Student: The surface this antibody Fv covers is a patch of helices and loops on a DUF952 domain-containing protein from Devosia.

Target: MVYKIVSPGVWRLAQSSTAVPPMPVDQADGFIHLSTARQLNETLALHFAGRSEVVLLAVITSQIAGDLKWETSRGGDLFPHLYGVLPSQAIAWHQQIAVAVDGTCALPERVR

Starting binder: VH: QVQLQQSGPELEKPGASVKISCKASGYTSTSYFTNWVKQSHGKSLEWIGLIFHGNGKTSYNQKFRGKATLTVDKSSSTAYMDLLSLTSEDSAVYFCARNDYFDYYLEYWGSGTPVTVSS VL: DIELTQSPAIMSASPGEKVTMTCSASSSGGLIHWYQQKSGTSPKRWIYDAITLASGVPGRFSGSGSGNSYSLTISSVEAEDDATYYCQQYNEKRMTFGSGTKVEIK

In silico complex, binder last:
Amino acid sequence: MVYKIVSPGVWRLAQSSTAVPPMPVDQADGFIHLSTARQLNETLALHFAGRSEVVLLAVITSQIAGDLKWETSRGGDLFPHLYGVLPSQAIAWHQQIAVAVDGTCALPERVR
Amino acid sequence: QVQLQQSGPELEKPGASVKISCKASGYTSTSYFTNWVKQSHGKSLEWIGLIFHGNGKTSYNQKFRGKATLTVDKSSSTAYMDLLSLTSEDSAVYFCARNDYFDYYLEYWGSGTPVTVSS
Amino acid sequence: DIELTQSPAIMSASPGEKVTMTCSASSSGGLIHWYQQKSGTSPKRWIYDAITLASGVPGRFSGSGSGNSYSLTISSVEAEDDATYYCQQYNEKRMTFGSGTKVEIK
């Protein structure tokens, strides 16, 4: 599993279409930013602190494997980058979560 | 607390170029986009394009390709727009406006920079 | 080509009246957002993700719609609502603004 964080509005749109829409930063960089389970807490703290409603999407890695690349990014770590469309059917589950003002978040146990 | 401060009014002749600035203050993350929007007198808003402060990548409305050039200076948190080959049709108020990481709406707006091109 | 059509272009209302304006999108692939602009000022974020009021927006404002058709409603207008309202969509790598609905409070 790799993970994507979207707004509730973006998730509602994705449920009525064949694809999860790219975020502004995905458009700018030319690939969809994803995270591993270990990378989620830092990503949430850096970019989503104080957001009372975000939606965590669990992405089935095998359904995007053809376009998935692992590239060096923040801190020199390898991050999963999707060079293509994120199909709505590739989403195994979703969960609304809140990110505290200090950037902390209680992740679901199924995040592995 | 984010404020976008734009450069002052410009008066130019046809054929000239102008450079407009938009400086962000009041702290922000580095993951944000500066958009530029044109508003001619008594008319609607036209999106010109955006630039990502993280890597300088741009996206333009096709109508403004060749007319507008967007750049950033990361060290000063300042975005720039150059308008080239000015005509009277370029006379307008130009706004900078900002969205961040996953928001497609423009949360913060500058006060606007009037540009007048003499006929 | 992506277009947002707003209707009406101009409307007048007396204080206490209910007003509704519409935004029709040529594409259903993006979320609709609304901005209020008063004469001589910058636009302000007003309603985002079609239905969510921005901070500080009075509760008399509401947004609705889905697909290609969206509305902004003021349940009981007040003098301070005299402004132009713009819808906006991001879709297919561009931001598009509607032509605006000017609300004049008499």

Tutor: Nothing here has been made or measured; both the structures and the effects on binding are predictions. HC and LC mark the binder's heavy and light chains, each numbered sequentially, and unmarked residues are the target's. Each design is built on, and compared with, the best so far: the incumbent.

Student: What do HC Phe33→Trp and HC Phe102→Gln do?

Tutor: They are predicted to impair binding severely. HC Phe33, in CDR-H1, originally rests on Pro24, Val25 and Ala28, while HC Phe102, in CDR-H3, fits a largely hydrophobic patch including Val6, Met23 and Phe48. Extra bulk or polarity may be responsible, but the mutant cannot be placed reliably.

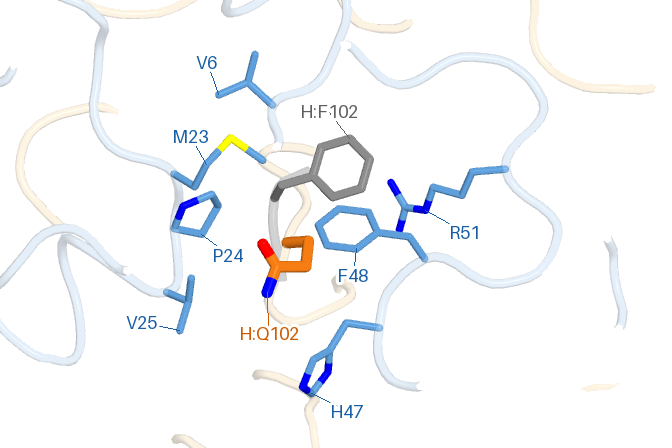
HC Phe102→Gln near Met23 and Phe48, with the old side chain gray, the new orange and target residues blue. Here and below, any dashes link polar atoms that lie close in one sampled model; the text follows the consensus of the predictions, so the two can differ.

Student: And HC Asn99→Asp with HC Asp103→Phe?

Tutor: That design scores far below the incumbent. Both CDR-H3 residues originally just graze Pro24, and no trustworthy complex emerges, so contacts leave the drop unexplained.

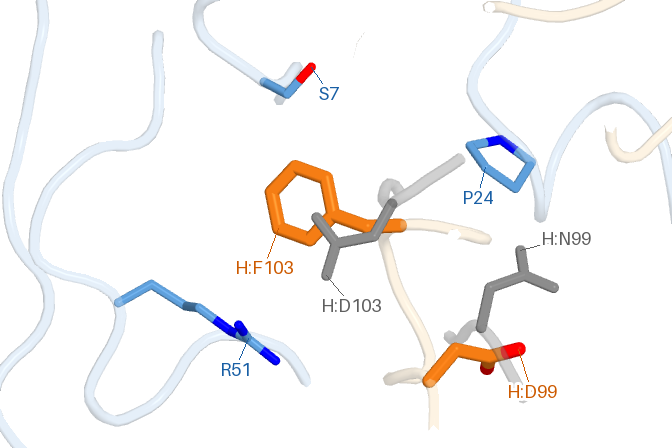
HC Asp103→Phe and HC Asn99→Asp, with Pro24 and Arg51.

Student: What about HC Lys57→Arg, HC Tyr101→Gln, HC Phe102→Gly and LC Gly29→Asn?

Tutor: They are expected to hurt greatly. HC Arg57 gains a hydrogen bond to Ala28's backbone, HC Gln101 trades Phe48 packing for a bond to His47, and LC Asn29 still only brushes Leu13. HC Gly102 bonds to Ser7 through its backbone but loses all the ring's packing, plausibly the main cost.

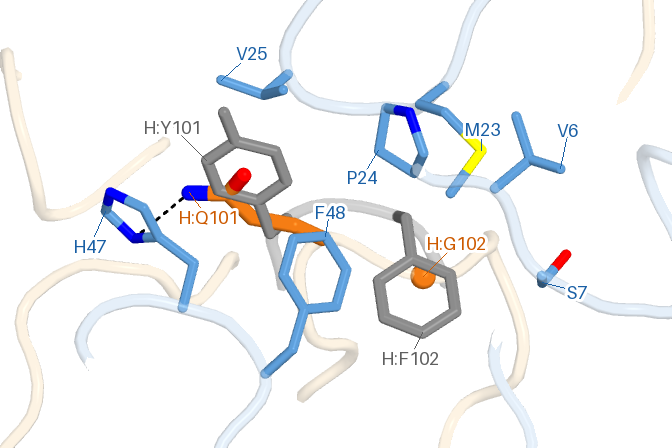
HC Phe102→Gly and HC Tyr101→Gln, with Ser7, His47 and Phe48.

Student: How do HC Phe52→Leu, HC Asn99→Arg, LC Ser28→Thr and LC Gly30→Val fare?

Tutor: They score far below the incumbent. The CDR-H2 ring covering Val25 and Ala28 is gone, while the other positions had only glancing contacts. Without a dependable structure, the cause stays uncertain.

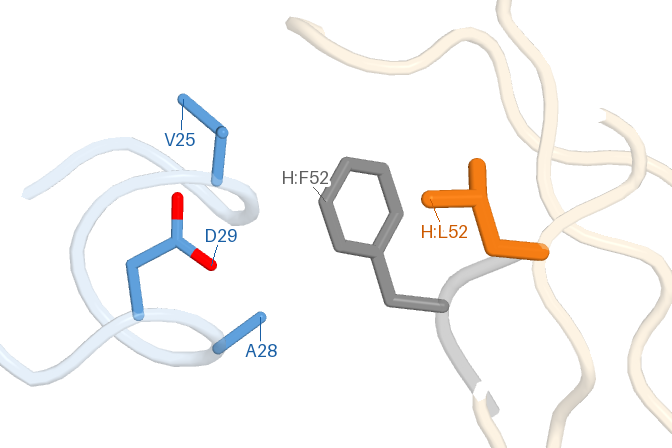
HC Phe52→Leu, with Val25, Ala28 and Asp29.

Student: What of LC Ser28→Arg with LC Lys93→Leu?

Tutor: This pair is predicted to improve binding and becomes the incumbent. In CDR-L3, LC Leu93 lies against Gln27 and Ala28, where lysine hardly reached Gln27. LC Arg28 makes no lasting contact, so nonpolar packing on that helix is the likelier explanation, though neither mutation appears alone.

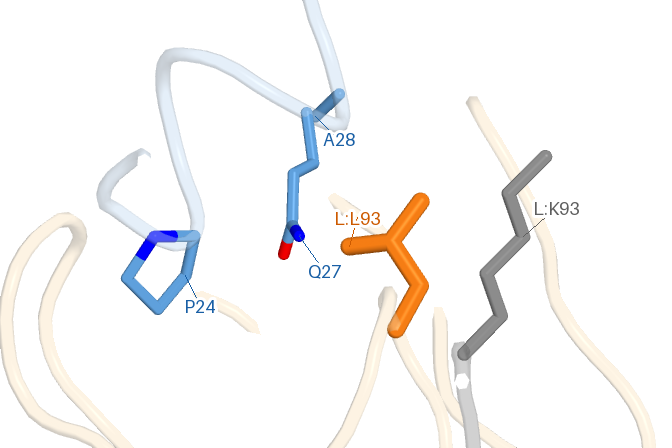
LC Lys93→Leu near Gln27 and Ala28, with the old binder overlaid on the new pose.

Student: And HC Asn99→Phe with HC Phe102→Pro?

Tutor: Predicted binding is badly impaired. HC Phe99 now presses on Pro24, but HC Pro102 keeps Met23 and Phe48 while losing Arg51. The salt bridge from HC Asp100 to Arg51 disappears, as does the backbone hydrogen bond between HC Tyr101 and Val25, suggesting a distorted loop.

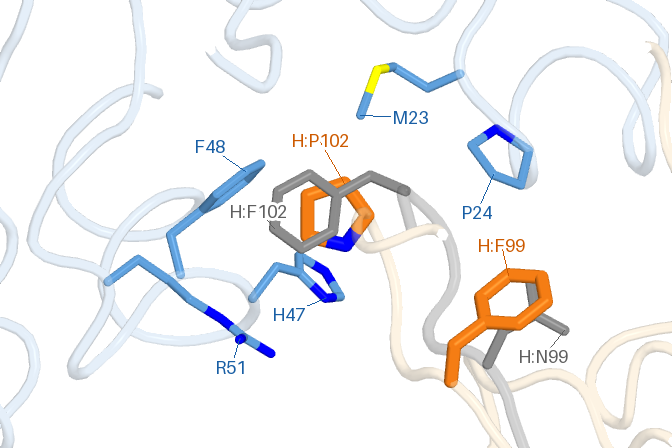
HC Phe102→Pro and HC Asn99→Phe, with Met23, Pro24 and Phe48.

Student: What happens with HC Phe52→Tyr and HC Tyr101→Phe?

Tutor: The design scores above the incumbent and replaces it. HC Tyr52 still covers Val25 and Ala28. HC Phe101 retains Val25, His47 and Phe48 and adds Met23, while HC Phe102 reaches Ile5. Shedding a hydroxyl may suit that hydrophobic patch, but either mutation could contribute.

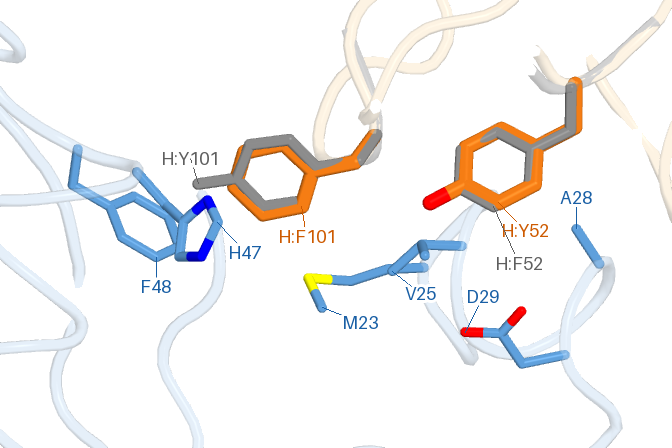
HC Tyr101→Phe and HC Phe52→Tyr, with Met23, Val25 and Ala28.

Student: How about HC Asn99→Gln, HC Phe101→Gln, LC Arg28→Ser and LC Ile51→Asn?

Tutor: They score about level, so the incumbent stays. HC Gln101 keeps the Val25 backbone bond and exchanges Met23 and Phe48 packing for a hydrogen bond to His47. LC Asn51 likewise swaps packing for a hydrogen bond at Arg12, and the other two remain peripheral. Gains and losses may cancel.

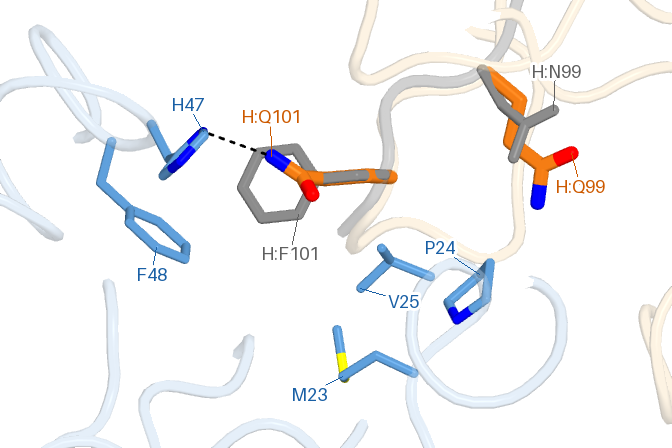
HC Phe101→Gln and HC Asn99→Gln, with Pro24, Val25 and His47.

Student: And HC Tyr52→Lys with LC Tyr90→Arg?

Tutor: These are expected to hurt a great deal. HC Lys52 forms a salt bridge with Asp29 but abandons Val25 and Ala28. LC Arg90 loses tyrosine's packing on Pro24 and Gln27, and its Gln27 hydrogen bond. A charge pair apparently cannot replace what those rings supply.

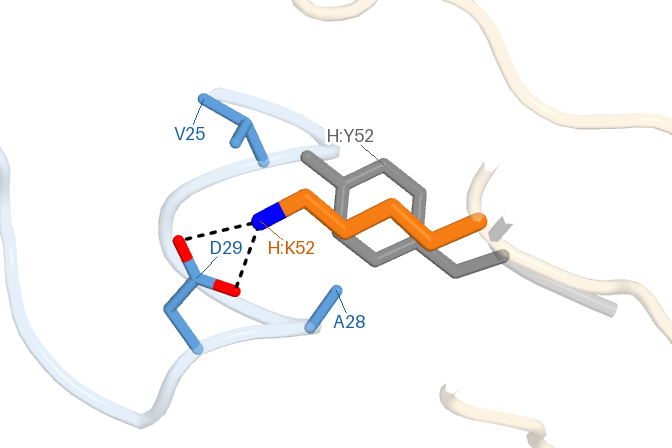
HC Tyr52→Lys beside Val25, Ala28 and Asp29.

Student: What do LC Leu31→Ser and LC Leu93→Tyr give?

Tutor: A design scoring far below the incumbent. LC Ser31, in CDR-L1, lets go of Gly9, while LC Tyr93 keeps Gln27 and Ala28 and adds a backbone bond to Gln27. HC Phe101 also loses Met23. Reduced packing may matter, though it hardly explains so large a fall.

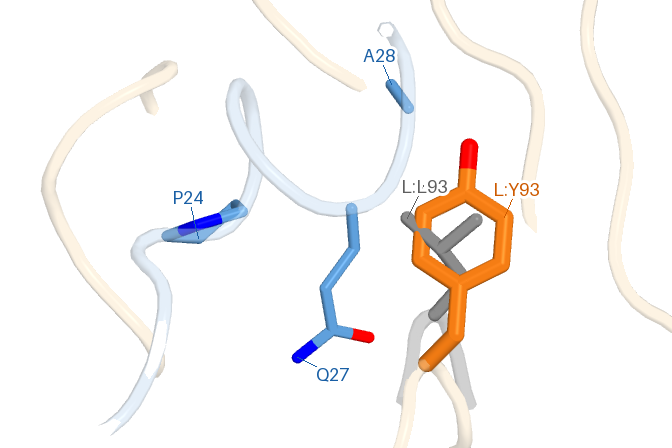
LC Leu93→Tyr beside Pro24, Gln27 and Ala28.

Student: And HC Tyr104→Ile with LC Asp49→Glu?

Tutor: Predicted binding is essentially unchanged, and neither is kept. HC Ile104 holds Pro24 but gives up Val10, Met23 and a bond to Pro22's backbone. In CDR-L2, the longer LC Glu49 adds hydrogen bonds to Ser7 and Gly9's backbone, perhaps compensating.

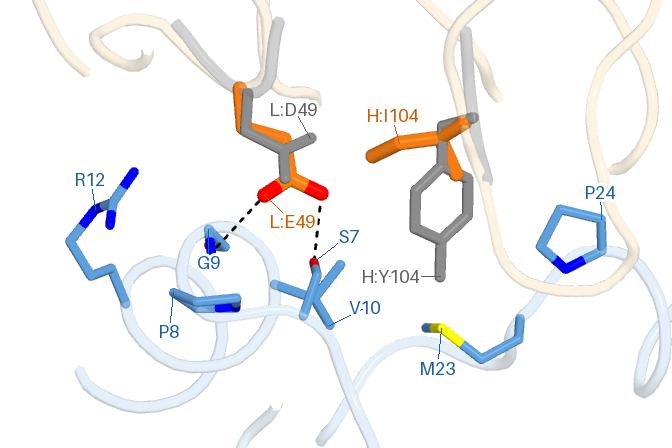
LC Asp49→Glu and HC Tyr104→Ile, with Ser7, Gly9 and Pro24.

Student: What about LC Leu31→Ile with LC Asp49→Gln?

Tutor: They are predicted to impair binding. LC Ile31 adds Val10 and Leu13, and LC Gln49 bonds to Ser7 and Gly9 but loses the backbone bond to Arg12. Elsewhere, HC Asp103's salt bridge to Arg51 breaks and HC Tyr104 leaves Val10, which may outweigh the local gains.

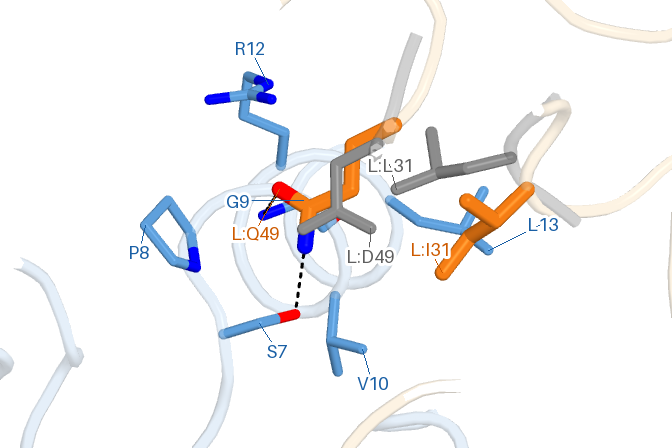
LC Asp49→Gln and LC Leu31→Ile, with Gly9, Arg12 and Leu13.

Student: How do HC Tyr52→Ile and LC Tyr90→Ser compare?

Tutor: They score below the incumbent. HC Ile52 merely skims Ala28, LC Ser90 loses Pro24 and Gln27, and HC Asn55 no longer bonds to Ala28 or Asp29. Smaller side chains probably cannot fill the rings' space.

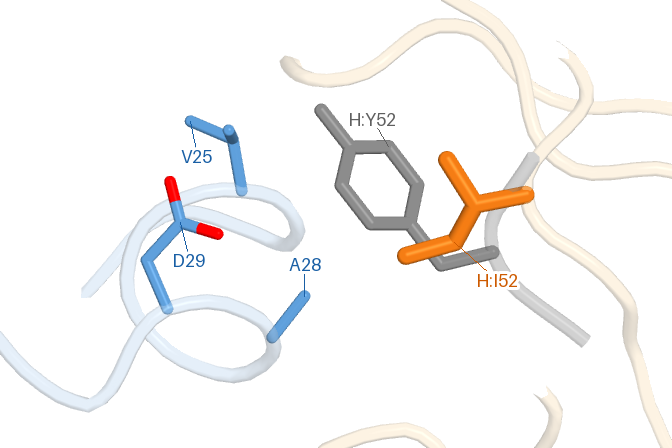
HC Tyr52→Ile near Val25, Ala28 and Asp29.

Student: And HC Ser29→Phe, HC Asn99→Gln, HC Phe101→Gln and LC Gly30→Val?

Tutor: Together they are expected to help, and all enter the incumbent. HC Gln101 again trades ring packing for a His47 bond, while HC Phe102 shifts from Ile5, Val6 and Ser7 toward Val25 and His47. HC Phe29 stays off the target, and HC Gln99 and LC Val30 only brush it. Both glutamines appeared earlier in a level design, so contacts don't explain the gain.

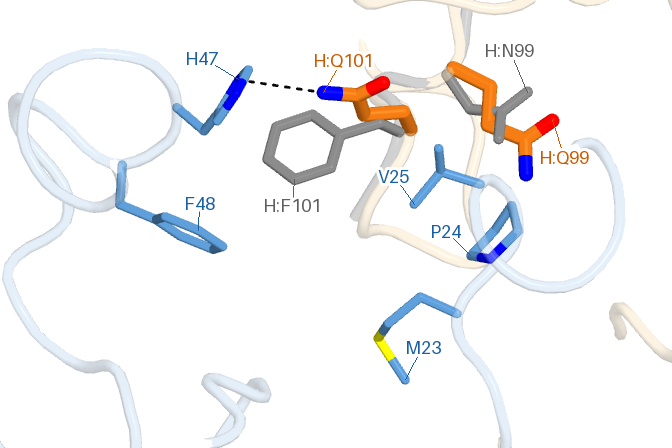
HC Phe101→Gln and HC Asn99→Gln near Pro24, Val25 and His47.

Student: What follows from HC Phe33→Tyr and HC Phe102→Leu?

Tutor: The pair is expected to hurt. HC Tyr33 bonds to Pro24's backbone but leaves Ala28, and HC Leu102 loses Val25. Hydrogen bonds from HC Asn55 to Asp29 and HC Gln101 to His47 also vanish, suggesting a looser fit.

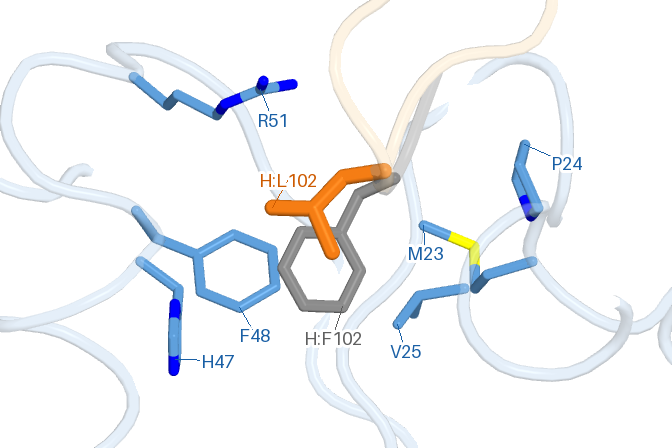
HC Phe102→Leu, with Met23, Val25, His47 and Phe48.

Student: And HC Asp100→Glu with HC Tyr104→Phe?

Tutor: They score about even with the incumbent, which remains. HC Glu100 loses the Arg51 salt bridge, and HC Phe104 keeps its packing without the Pro22 bond. Those polar links may be dispensable, or offset by HC Thr30 settling against Leu46 and His47.

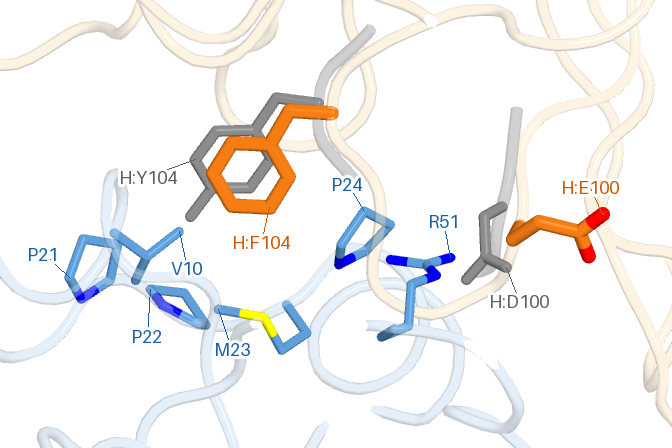
HC Tyr104→Phe and HC Asp100→Glu, with Pro22, Pro24 and Arg51.

Student: What about HC Gly56→Asp with LC Glu92→Asn?

Tutor: No real change is predicted, so the incumbent stands. HC position 56 has no stable contact either way, and LC position 92 still just grazes Gln27, probably leaving little to alter.

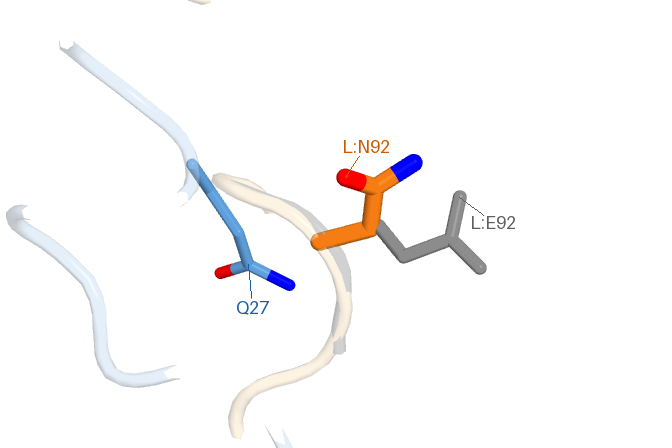
LC Glu92→Asn beside Gln27.

Student: Which design is best overall?

Tutor: The one carrying HC Ser29→Phe, HC Phe52→Tyr, HC Asn99→Gln, HC Tyr101→Gln, LC Ser28→Arg, LC Gly30→Val and LC Lys93→Leu. It scores far above the start, with a confidently predicted interface.

Its sequence: VH: QVQLQQSGPELEKPGASVKISCKASGYTFTSYFTNWVKQSHGKSLEWIGLIYHGNGKTSYNQKFRGKATLTVDKSSSTAYMDLLSLTSEDSAVYFCARQDQFDYYLEYWGSGTPVTVSS VL: DIELTQSPAIMSASPGEKVTMTCSASSRGVLIHWYQQKSGTSPKRWIYDAITLASGVPGRFSGSGSGNSYSLTISSVEAEDDATYYCQQYNELRMTFGSGTKVEIK

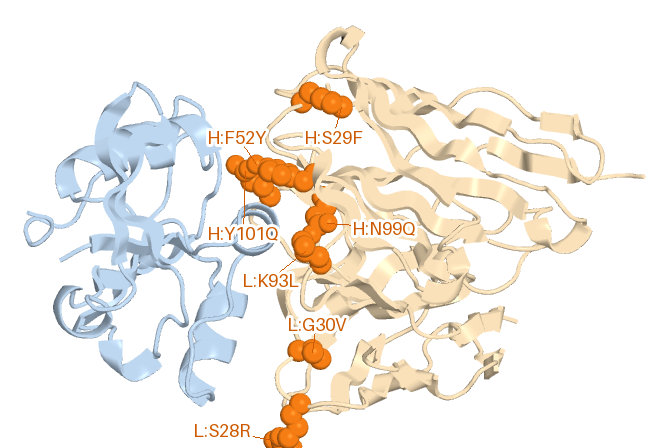
The whole final complex, with the target pale blue, the binder pale orange and side chains differing from the start as orange spheres.

Student: So what does this target want from a binder?

Tutor: The predictions favor aromatic cover from Met23 to Ala28: HC Phe33, HC Tyr52, LC Tyr90 and HC Phe102, which also reaches His47 and Phe48. They favor leucines alongside, LC Leu93 on Gln27 and Ala28, and LC Leu31 on the Gly9 helix.

HC position 101 accepts an aromatic ring or glutamine, with its backbone bonded to Val25, and HC position 104 appears to tolerate several hydrophobic side chains against Pro24. Polar partners complete the site: HC Asn55 for Asp29, CDR-H3 aspartates for Arg51, and an acidic LC residue 49 near Ser7 and Arg12.

Because the mutations come in groups, these preferences are inferences. Still, the predictions argue against replacing HC Phe102, shrinking LC Leu31 to serine, or trading the rings at HC 52 and LC 90 for charged or smaller side chains, even when a new salt bridge results.